A glutamate in a short loop, just past the end of a helix, is the most distinctive feature of this site. It offers a negative charge beside a largely greasy helical surface, so a binder has to satisfy both. The target is a helix-turn-helix DNA-binding domain protein from Actinomycetes, and the binder is a nanobody. All structures here are models, and whether a mutation strengthens, weakens or preserves binding is likewise judged by computation, not by experiment.

Target sequence: MPTTAEDLRPFLGPAWDQLTPDQRDRVAEENDRIHARYADPDQEDEHQAALNAAVEYLLGEVTIDDAGASYAAARREAARLLVPARQIAAMASADGMPDAQAARRSGVDRMTLLKDLGKR

Starting nanobody: QVQLVESGGGLVQAGGSLRLSCAASERTLRIYAMGWFRQAPGKEREFVAAITRTGKITDYADSVKGRFTISRDNNKNTISLQMNSLKPEDTAVYYCAASKYYFVSGTEELYDHWGQGTQVTVSS

In silico complex, binder last:
């Protein structure tokens, strides 16, 4: 059954008064889409993060440019950290760790590790 | 794992001011709504102030409204509580807490992570 705006009132708290009736209905519509997208019990954190983001967007707290900048910064940090992970995975493999284990434990893509080791 | 650490507590005369800070050691706080709670000896822990992840929405217990200000600096990964016009009844251990929910205000059960607390003592 579809979520109603009133179903979300306890979650929204003080934000309820800042949202228009149409915006409250929009959060309810988005909750249904978010639930379908993150239906696995292990995805509860993703569900909540997406619903929080929907509220933030409607309230003008986070623009698409704000969200994009935050994501881009996180991607750059991940790329920077990949450098030492690749180095250590390659060294662990050279020291006798099976390549699959080195990739799994470091989080480095297995093809990337094989290329670093010259095995392709 | 989020480990919250409060600082800035101490002894202050009535009418004075203190600024409490809360920081995390290994995780960014910018994904959490944050709150401050306090517990005086022999009393139940009580809500003091709360702030959303972005800092746009705040709430305060009636007993501190107008005297205390919660704020956050997501670039420094800190949450603060500015306490002005302190009274002896403000004497308590102050805890910061973090929630994954958008805004939970004083609903203590919805805060996922808690600090160890910092003592504030207000003398006459």
């Amino acid at each position: 059954m579809p979520t109603t705006a009133e179903d979300l009132r306890p979650f929204l708290g003080p934000a309820w008064d800042q949202l228009t009736p149409d915006q409250r209905d929009r959060v309810a519509e988005e909750n249904d889409r978010i639930h379908a997208r993150y239906a696995d019990p292990d995805q509860e954190d993703e569900h909540q993060a997406a619903l929080n983001a929907a509220v933030e967007y409607l309230l003008g707290e986070v623009t698409i440019d704000d969200a994009g900048a935050s994501y881009a910064a996180a991607r750059r940090e991940a790329a920077r950290l990949l450098v030492p992970a690749r180095q250590i995975a390659a060294m662990a493999s050279a020291d006798g760790m099976p390549d699959a284990q080195a990739a799994r434990r470091s989080g480095v893509d297995r093809m990337t590790l094989l290329k670093d080791l010259g095995k392709r | 794992q989020v480990q919250l650490v409060e600082s800035g507590g101490g002894l202050v005369q009535a009418g004075g001011s203190l600024r409490l800070s809360c920081a995390a050691s290994e995780r960014t706080l910018r994904i959490y709504a944050m709150g401050w709670f306090r517990q005086a000896p022999g009393k139940e822990r009580e809500f003091v102030a709360a702030i959303t992840r972005t800092g746009k929405i705040t709430d305060y217990a009636d007993s501190v409204k107008g005297r205390f200000t919660i704020s956050r600096d997501n670039n420094k990964n800190t949450i603060s509580l500015q306490m002005n016009s302190l009274k002896p009844e403000d004497t308590a251990v102050y805890y910061c807490a973090a929630s994954k929910y958008y805004f939970v205000s004083g609903t203590e059960e919805l805060y996922d992570h808690w600090g160890q607390g910092t003592q504030v003592t207000v003398s006459s």

The glutamate is Glu61 of the target. Around it lie Phe11, Leu12, Pro14, Ala15, Val55 and Leu59, which are hydrophobic, and Gln18, Gln48 and Asn52, which are polar. Glu44, Asp45 and Glu56 add further negative charge. Residues are numbered sequentially along each chain, not by an antibody scheme. Each candidate is compared with the working design, which at first is the starting nanobody. That nanobody has no confidently modelled pose, so its contacts cannot yet be described.

## Candidate 1: R53H and Y102W

Two binder residues change: Arg53 in CDR2 becomes histidine, and Tyr102 in CDR3 becomes tryptophan. What the old residues touch is unknown. Together, R53H and Y102W leave the nanobody a weaker binder, by prediction, and the working design stays as it is. The variant has no reliable pose either, so the contacts offer no explanation.

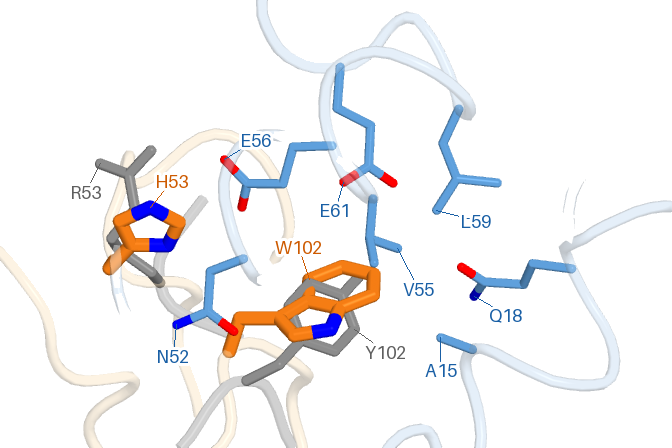
Close-up of R53H and Y102W, old side chains gray and new ones orange, with target residues including Ala15, Asn52, Glu56 and Glu61 in blue. These views use one predicted model apiece and draw its polar contacts as dashes; the text goes by what most predictions agree on, which may be fewer bonds.

## Candidate 2: K56R and Y102F

Lys56 in CDR2 becomes arginine, which keeps the positive charge, and Tyr102 becomes phenylalanine, which keeps the ring but loses the hydroxyl. Their earlier contacts are again unresolved. Here K56R with Y102F is predicted to lower binding, and neither mutation is kept. With no dependable pose, the loss cannot be assigned to either position.

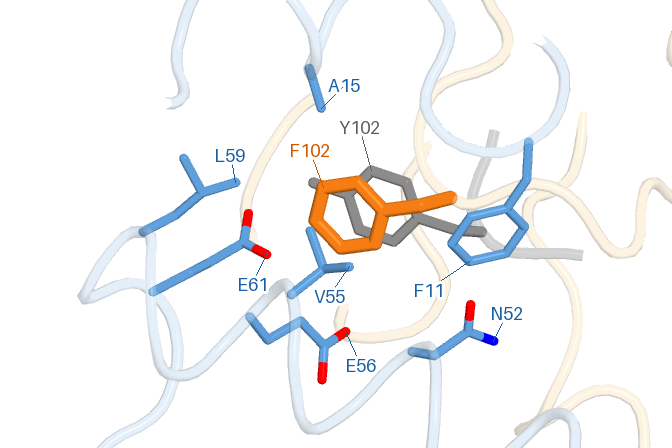
Close-up of Y102F, with target residues including Phe11, Asn52, Val55 and Glu61.

## Candidate 3: R30N and V104P

Arg30 in CDR1 becomes asparagine, and Val104 in CDR3 becomes proline. Neither old residue has a contact that can be read. Predicted affinity after the pair stands far above that of the working design, so both mutations are carried forward. Asn30 makes no lasting contact with the target in this model, and Pro104 only grazes Pro10 and Phe11. Contacts this slight do not account for so large a gain, and the two mutations are not separated.

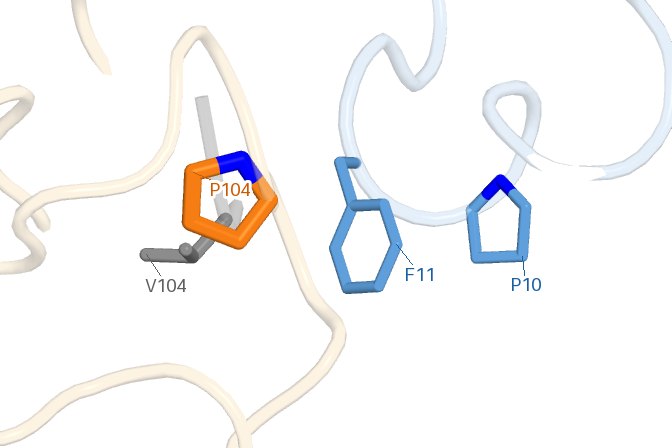
Close-up of V104P, with target residues Pro10 and Phe11.

## Candidate 4: T52V and K56Y

Both mutations fall in CDR2, near target Glu61. Thr52 only brushes that residue, while Lys56 lies against it and its side chain hydrogen-bonds to the Glu61 backbone. In our computational screen, T52V with K56Y is predicted to strengthen binding, and the pair joins the working design. Val52 still only brushes Glu61. Tyr56 gives up the hydrogen bond but keeps the packing, and Tyr102 now packs against Glu61 too. That added contact may contribute to the gain, though the share of each mutation is unknown.

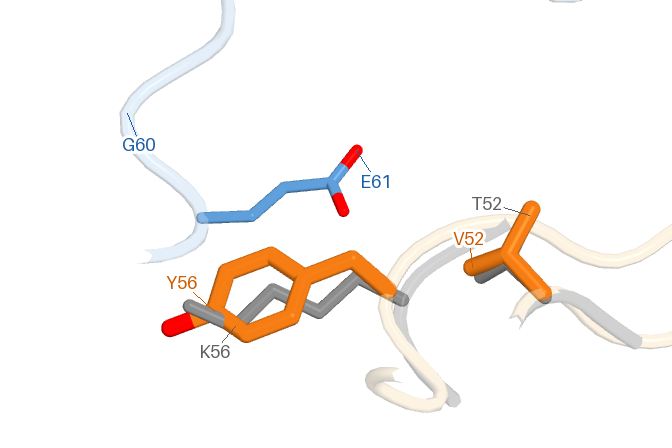
Close-up of K56Y and T52V, with target residues Gly60 and Glu61.

## Candidate 5: R53K and Y102K

Arg53 forms a salt bridge with target Glu56. Tyr102 sits at the heart of the interface: it packs against Leu12, Ala15, Asn52, Val55, Glu56, Leu59 and Glu61, hydrogen-bonds to Glu61, and makes a backbone hydrogen bond to Asn52. Both become lysine. What the double variant does to binding, relative to the working design, is reduce it by a wide margin, according to the prediction, and it is set aside. No confident pose remains. Lysine keeps the charge at 53, but at 102 it replaces an aromatic ring with a charged chain in a largely hydrophobic setting, which is a likely part of the problem.

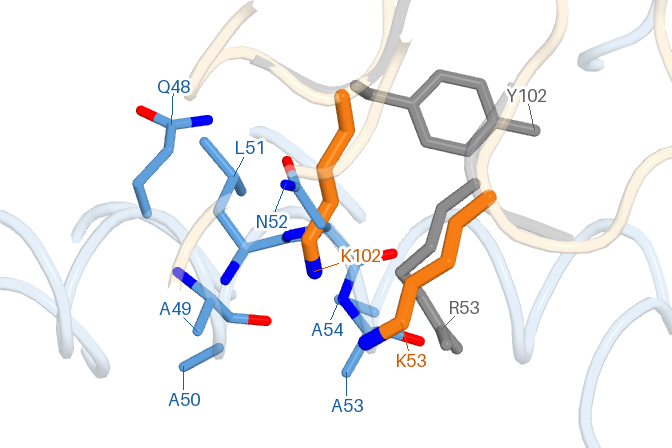
Close-up of Y102K and R53K, the variant laid onto the earlier design's pose, with target residues including Gln48, Ala49 and Asn52.

## Candidate 6: F103V

Phe103 in CDR3 joins its backbone to those of target Phe11 and Gly13 through hydrogen bonds, and it packs against Pro14. Valine replaces it. Where F103V is made, this binder's predicted affinity slips severely, and the working design is unchanged. The variant loses its confident pose. Valine is smaller and has no ring, so it probably covers Pro14 less well.

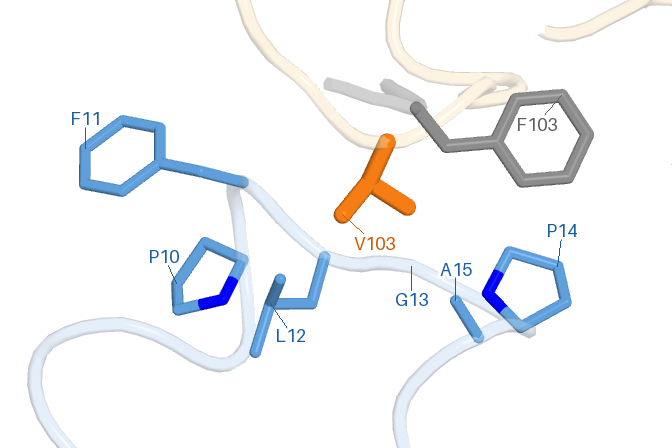
Close-up of F103V, the variant laid onto the earlier design's pose, with target residues including Phe11, Gly13 and Pro14.

## Candidate 7: Y56K and I57T

Tyr56 packs against target Glu61, and its neighbour Ile57 packs against Ala15 and Gln18. The first returns to lysine and the second becomes threonine. The pair leaves the nanobody a weaker binder, by prediction, and is not kept. Lys56 regains its side-chain hydrogen bond to the Glu61 backbone, but Thr57 merely skims Gln18 and Glu61. Contacts from Thr54 to Glu61, Asp59 to Pro14 and the Phe103 backbone to Gly13 also disappear. The smaller, more polar threonine may cover Ala15 poorly, though Y56K could share the blame.

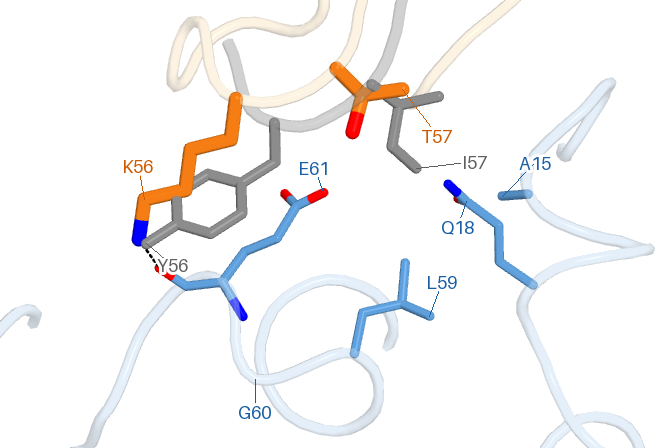
Close-up of I57T and Y56K, with target residues including Ala15, Gln18 and Glu61.

## Candidate 8: L29V

Leu29 in CDR1 has no lasting contact with the target. Shortening it to valine is the only change. Here L29V is predicted to raise binding, and it enters the working design. Val29 does not touch the target steadily either. Elsewhere, Tyr32 now packs against Ala49 and Asn52, while Tyr102 loses its packing on Asn52 but keeps the backbone hydrogen bond there. The benefit is presumably indirect, and the contacts do not show how it arises.

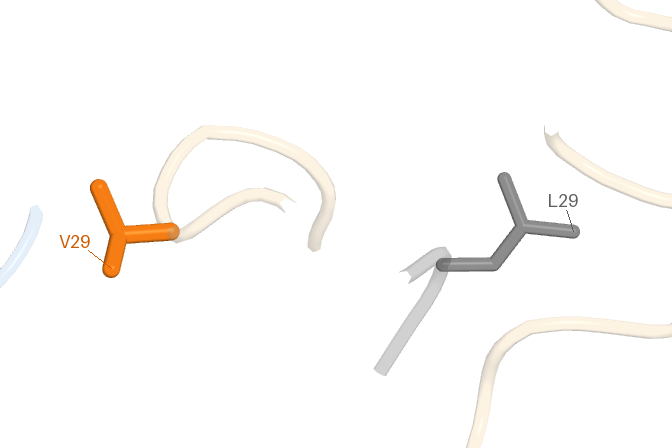
Close-up of L29V, the old binder laid onto the new pose, with no target residue close enough to be drawn.

## Candidate 9: Y102S

Tyr102, still packed among Leu12, Ala15, Val55, Glu56, Leu59 and Glu61 and hydrogen-bonded to Glu61, now becomes serine on its own. Affinity after Y102S is predicted to stand far below that of the working design, which remains in place. The confident pose is lost. Serine can still form hydrogen bonds, but it is small and has no ring, so the hydrophobic packing is probably what it cannot supply.

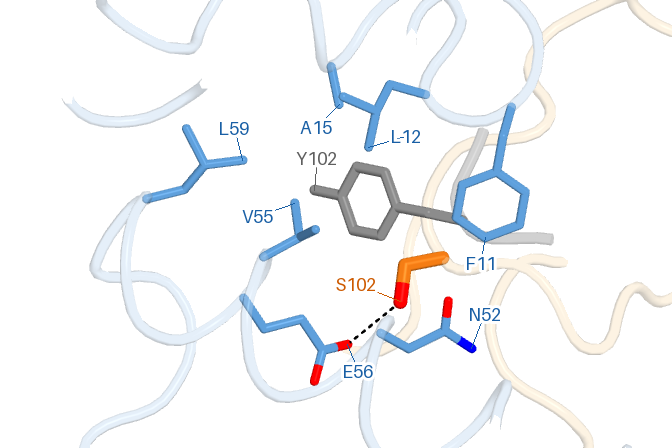
Close-up of Y102S, with target residues including Leu12, Ala15, Val55 and Leu59.

## Candidate 10: Y56N and Y101W

Tyr56 packs against target Glu61, and Tyr101 in CDR3 packs against Phe11 and Gln48. They become asparagine and tryptophan. In our computational screen, this pair is predicted to weaken binding, and it is dropped. Both new residues keep the contacts of the old ones. The losses lie nearby: Tyr32 leaves Ala49, Thr54 leaves Glu56 and Tyr102 leaves Leu12. Which mutation causes them is not clear.

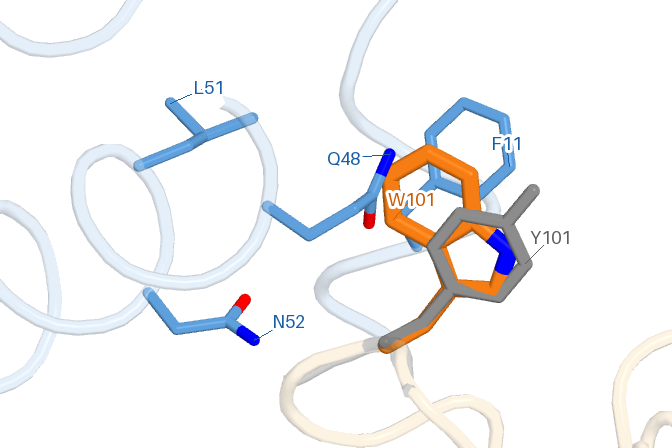
Close-up of Y101W, with target residues Phe11, Gln48, Leu51 and Asn52.

## Candidate 11: Y101F

Tyr101, which packs against target Phe11 and Gln48, becomes phenylalanine and so loses only its hydroxyl. What Y101F does to binding, relative to the working design, is essentially nothing, by prediction, and tyrosine is retained. Phe101 packs against the same two residues. The ring seems to matter here more than the hydroxyl.

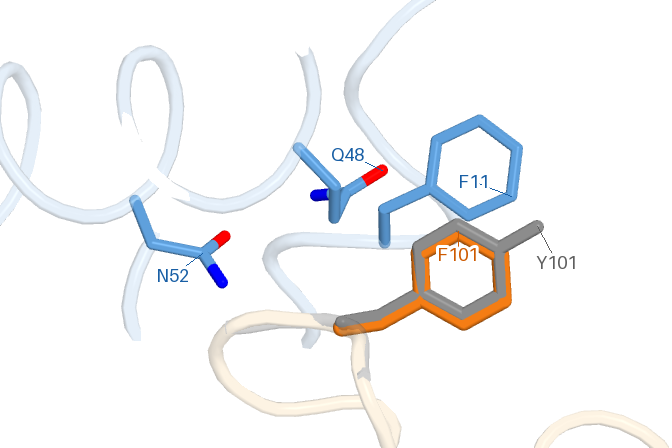
Close-up of Y101F, with target residues Phe11, Gln48 and Asn52.

## Candidate 12: Y102F and P104G

Tyr102 again loses its hydroxyl, and with it the means to hydrogen-bond to Glu61 through its side chain. Pro104, which only skims Pro10 and Phe11, becomes glycine. Where this pair is made, the binder's predicted affinity slips a long way, and neither mutation is adopted. No confident pose survives. The missing hydroxyl is a plausible cause, but P104G is not ruled out.

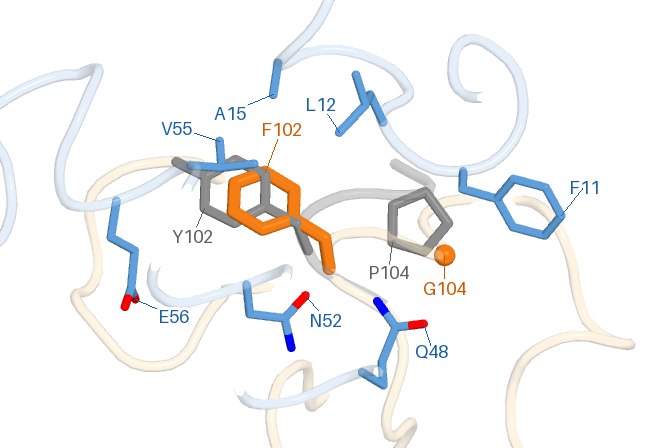
Close-up of Y102F and P104G, with target residues including Leu12, Asn52, Val55 and Glu56.

## Candidate 13: F103L and P104H

Phe103, with its backbone hydrogen bonds to Phe11 and Gly13 and its packing on Pro14, becomes leucine. Pro104, lightly touching Pro10 and Phe11, becomes histidine. The two mutations leave the nanobody a far weaker binder, by prediction, and the working design stands. Leu103 still packs against Pro14, but both backbone hydrogen bonds are gone. His104 gains a side-chain hydrogen bond to the Pro10 backbone. Asp59 and Ser105 lose Pro14, and Tyr102 loses Leu12. One new polar contact apparently does not repay these losses.

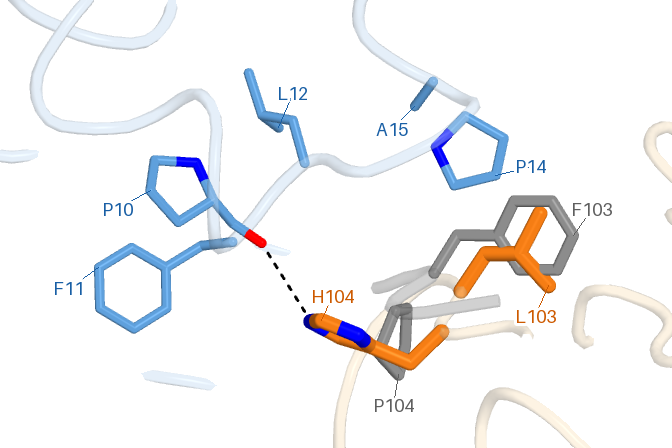
Close-up of F103L and P104H, with target residues including Pro10, Phe11 and Pro14.

## Candidate 14: P104V and S105W

Pro104 returns to valine, giving up its light touch on Pro10 and Phe11. Ser105, which packs against target Pro14, becomes tryptophan. Here the pair is predicted to lower binding greatly, and it is rejected. Val104 has no lasting contact, while Trp105 reaches both Gly13 and Pro14. In exchange, Asp59 leaves Pro14, Lys100 leaves Gln48 and Tyr101 leaves Phe11. The bulk of tryptophan may disturb its neighbours, but the reversal at 104 could also contribute.

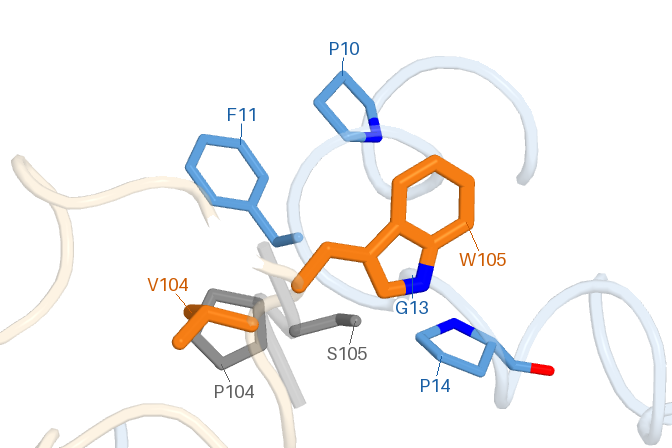
Close-up of S105W and P104V, with target residues Pro10, Phe11, Gly13 and Pro14.

## Candidate 15: Y56K and P104S

Tyr56, packed against target Glu61, becomes lysine once more, and Pro104, at the edge of Pro10 and Phe11, becomes serine. Affinity after this pair is predicted to stand below that of the working design, which does not change. Lys56 packs against Glu61, and Ser104 has no steady contact. Tyr32 loses Ala49, Thr54 loses Glu56 and Tyr102 loses Leu12. Placing a positive charge beside Glu61 evidently does not compensate in the model, whichever mutation does the harm.

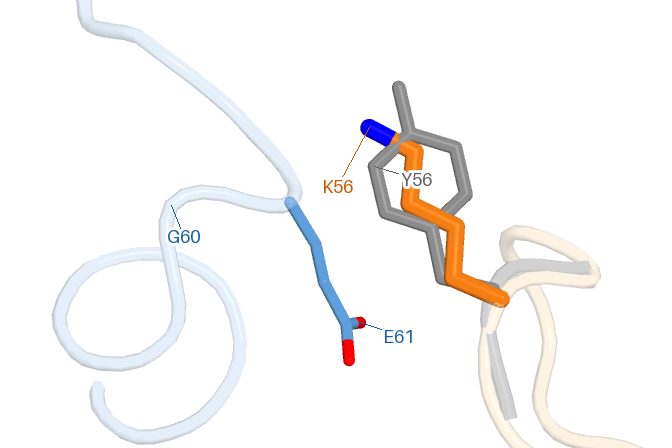
Close-up of Y56K, with target residues Gly60 and Glu61.

## Candidate 16: R53P and Y56W

Arg53, salt-bridged to target Glu56, becomes proline, and Tyr56, packed against Glu61, becomes tryptophan. In our computational screen, the pair is predicted to weaken binding severely, and it is discarded. The confident pose vanishes. Proline has no charge with which to answer Glu56, a likely part of the loss, although the larger ring at 56 is tested only alongside it.

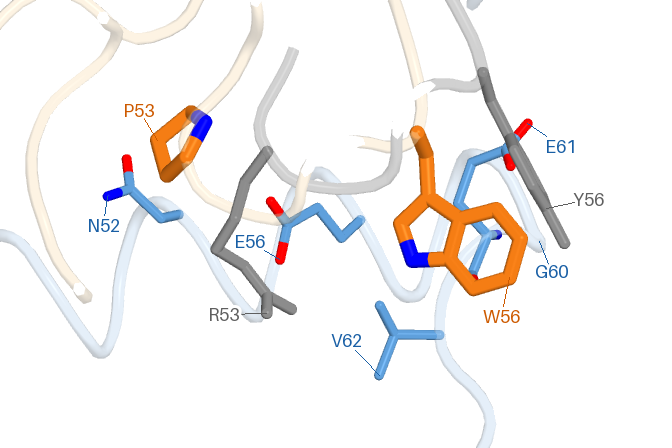
Close-up of Y56W and R53P, with target residues including Asn52, Glu56 and Glu61.

## Candidate 17: I57V and S105G

Ile57 packs against target Ala15 and Gln18, and Ser105 packs against Pro14. They become valine and glycine. What the pair does to binding, relative to the working design, is reduce it, by prediction, so it is not carried forward. Val57 only grazes Gln18 and Glu61, Gly105 has no steady contact, and Tyr102 loses Leu12. Both replacements are smaller, which may leave this surface less well covered.

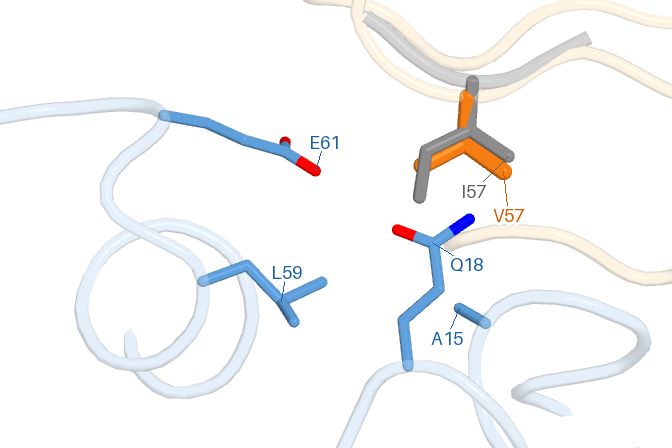
Close-up of I57V, with target residues Ala15, Gln18, Leu59 and Glu61.

## The best design and what the target wants

The best design overall is the one reached with L29V. It also carries R30N, T52V, K56Y and V104P, and it is predicted to bind far more strongly than the starting nanobody.

Final nanobody: QVQLVESGGGLVQAGGSLRLSCAASERTVNIYAMGWFRQAPGKEREFVAAIVRTGYITDYADSVKGRFTISRDNNKNTISLQMNSLKPEDTAVYYCAASKYYFPSGTEELYDHWGQGTQVTVSS

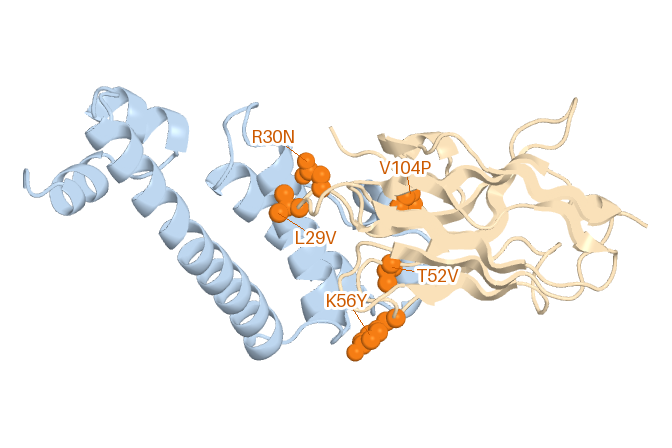
The whole final complex, target pale blue and binder pale orange, with the side chains that differ from the start as orange spheres.

The predictions favor an aromatic core in CDR3. Position 102 wants tyrosine: serine alone is heavily penalized, and tryptophan, phenylalanine and lysine all lose in pairs. Its ring meets Leu12, Ala15, Val55 and Leu59, and its hydroxyl suits Glu61. Position 103 wants phenylalanine against Pro14, since valine alone fails badly and leucine fares no better in a pair. Position 101 needs a ring against Phe11 and Gln48, and tyrosine and phenylalanine serve about equally.

Charge matters at the rim. Arg53 pairs with Glu56, and histidine, lysine and proline there all accompany losses, though never alone. Lys100 forms a salt bridge with Glu44, and Asn30 hydrogen-bonds to Asp45 in the final model. Neither the lysine nor the asparagine is tested by itself.

In CDR2, tyrosine at 56 appears to suit Glu61 better than lysine, asparagine or tryptophan, and isoleucine at 57 covers Ala15 better than threonine or valine. At 104, proline accompanies a large gain, and glycine, histidine, valine and serine all accompany losses. At 105, both tryptophan and glycine do worse than serine. All of these comparisons rest on paired mutations and are correspondingly less certain.

What the predictions advise against is shrinking the aromatic residues at 102 and 103, placing a charge at 102, or trading hydrophobic cover over Ala15 for a smaller side chain. L29V adds a caution: a residue with no steady contact can still shift the predicted affinity.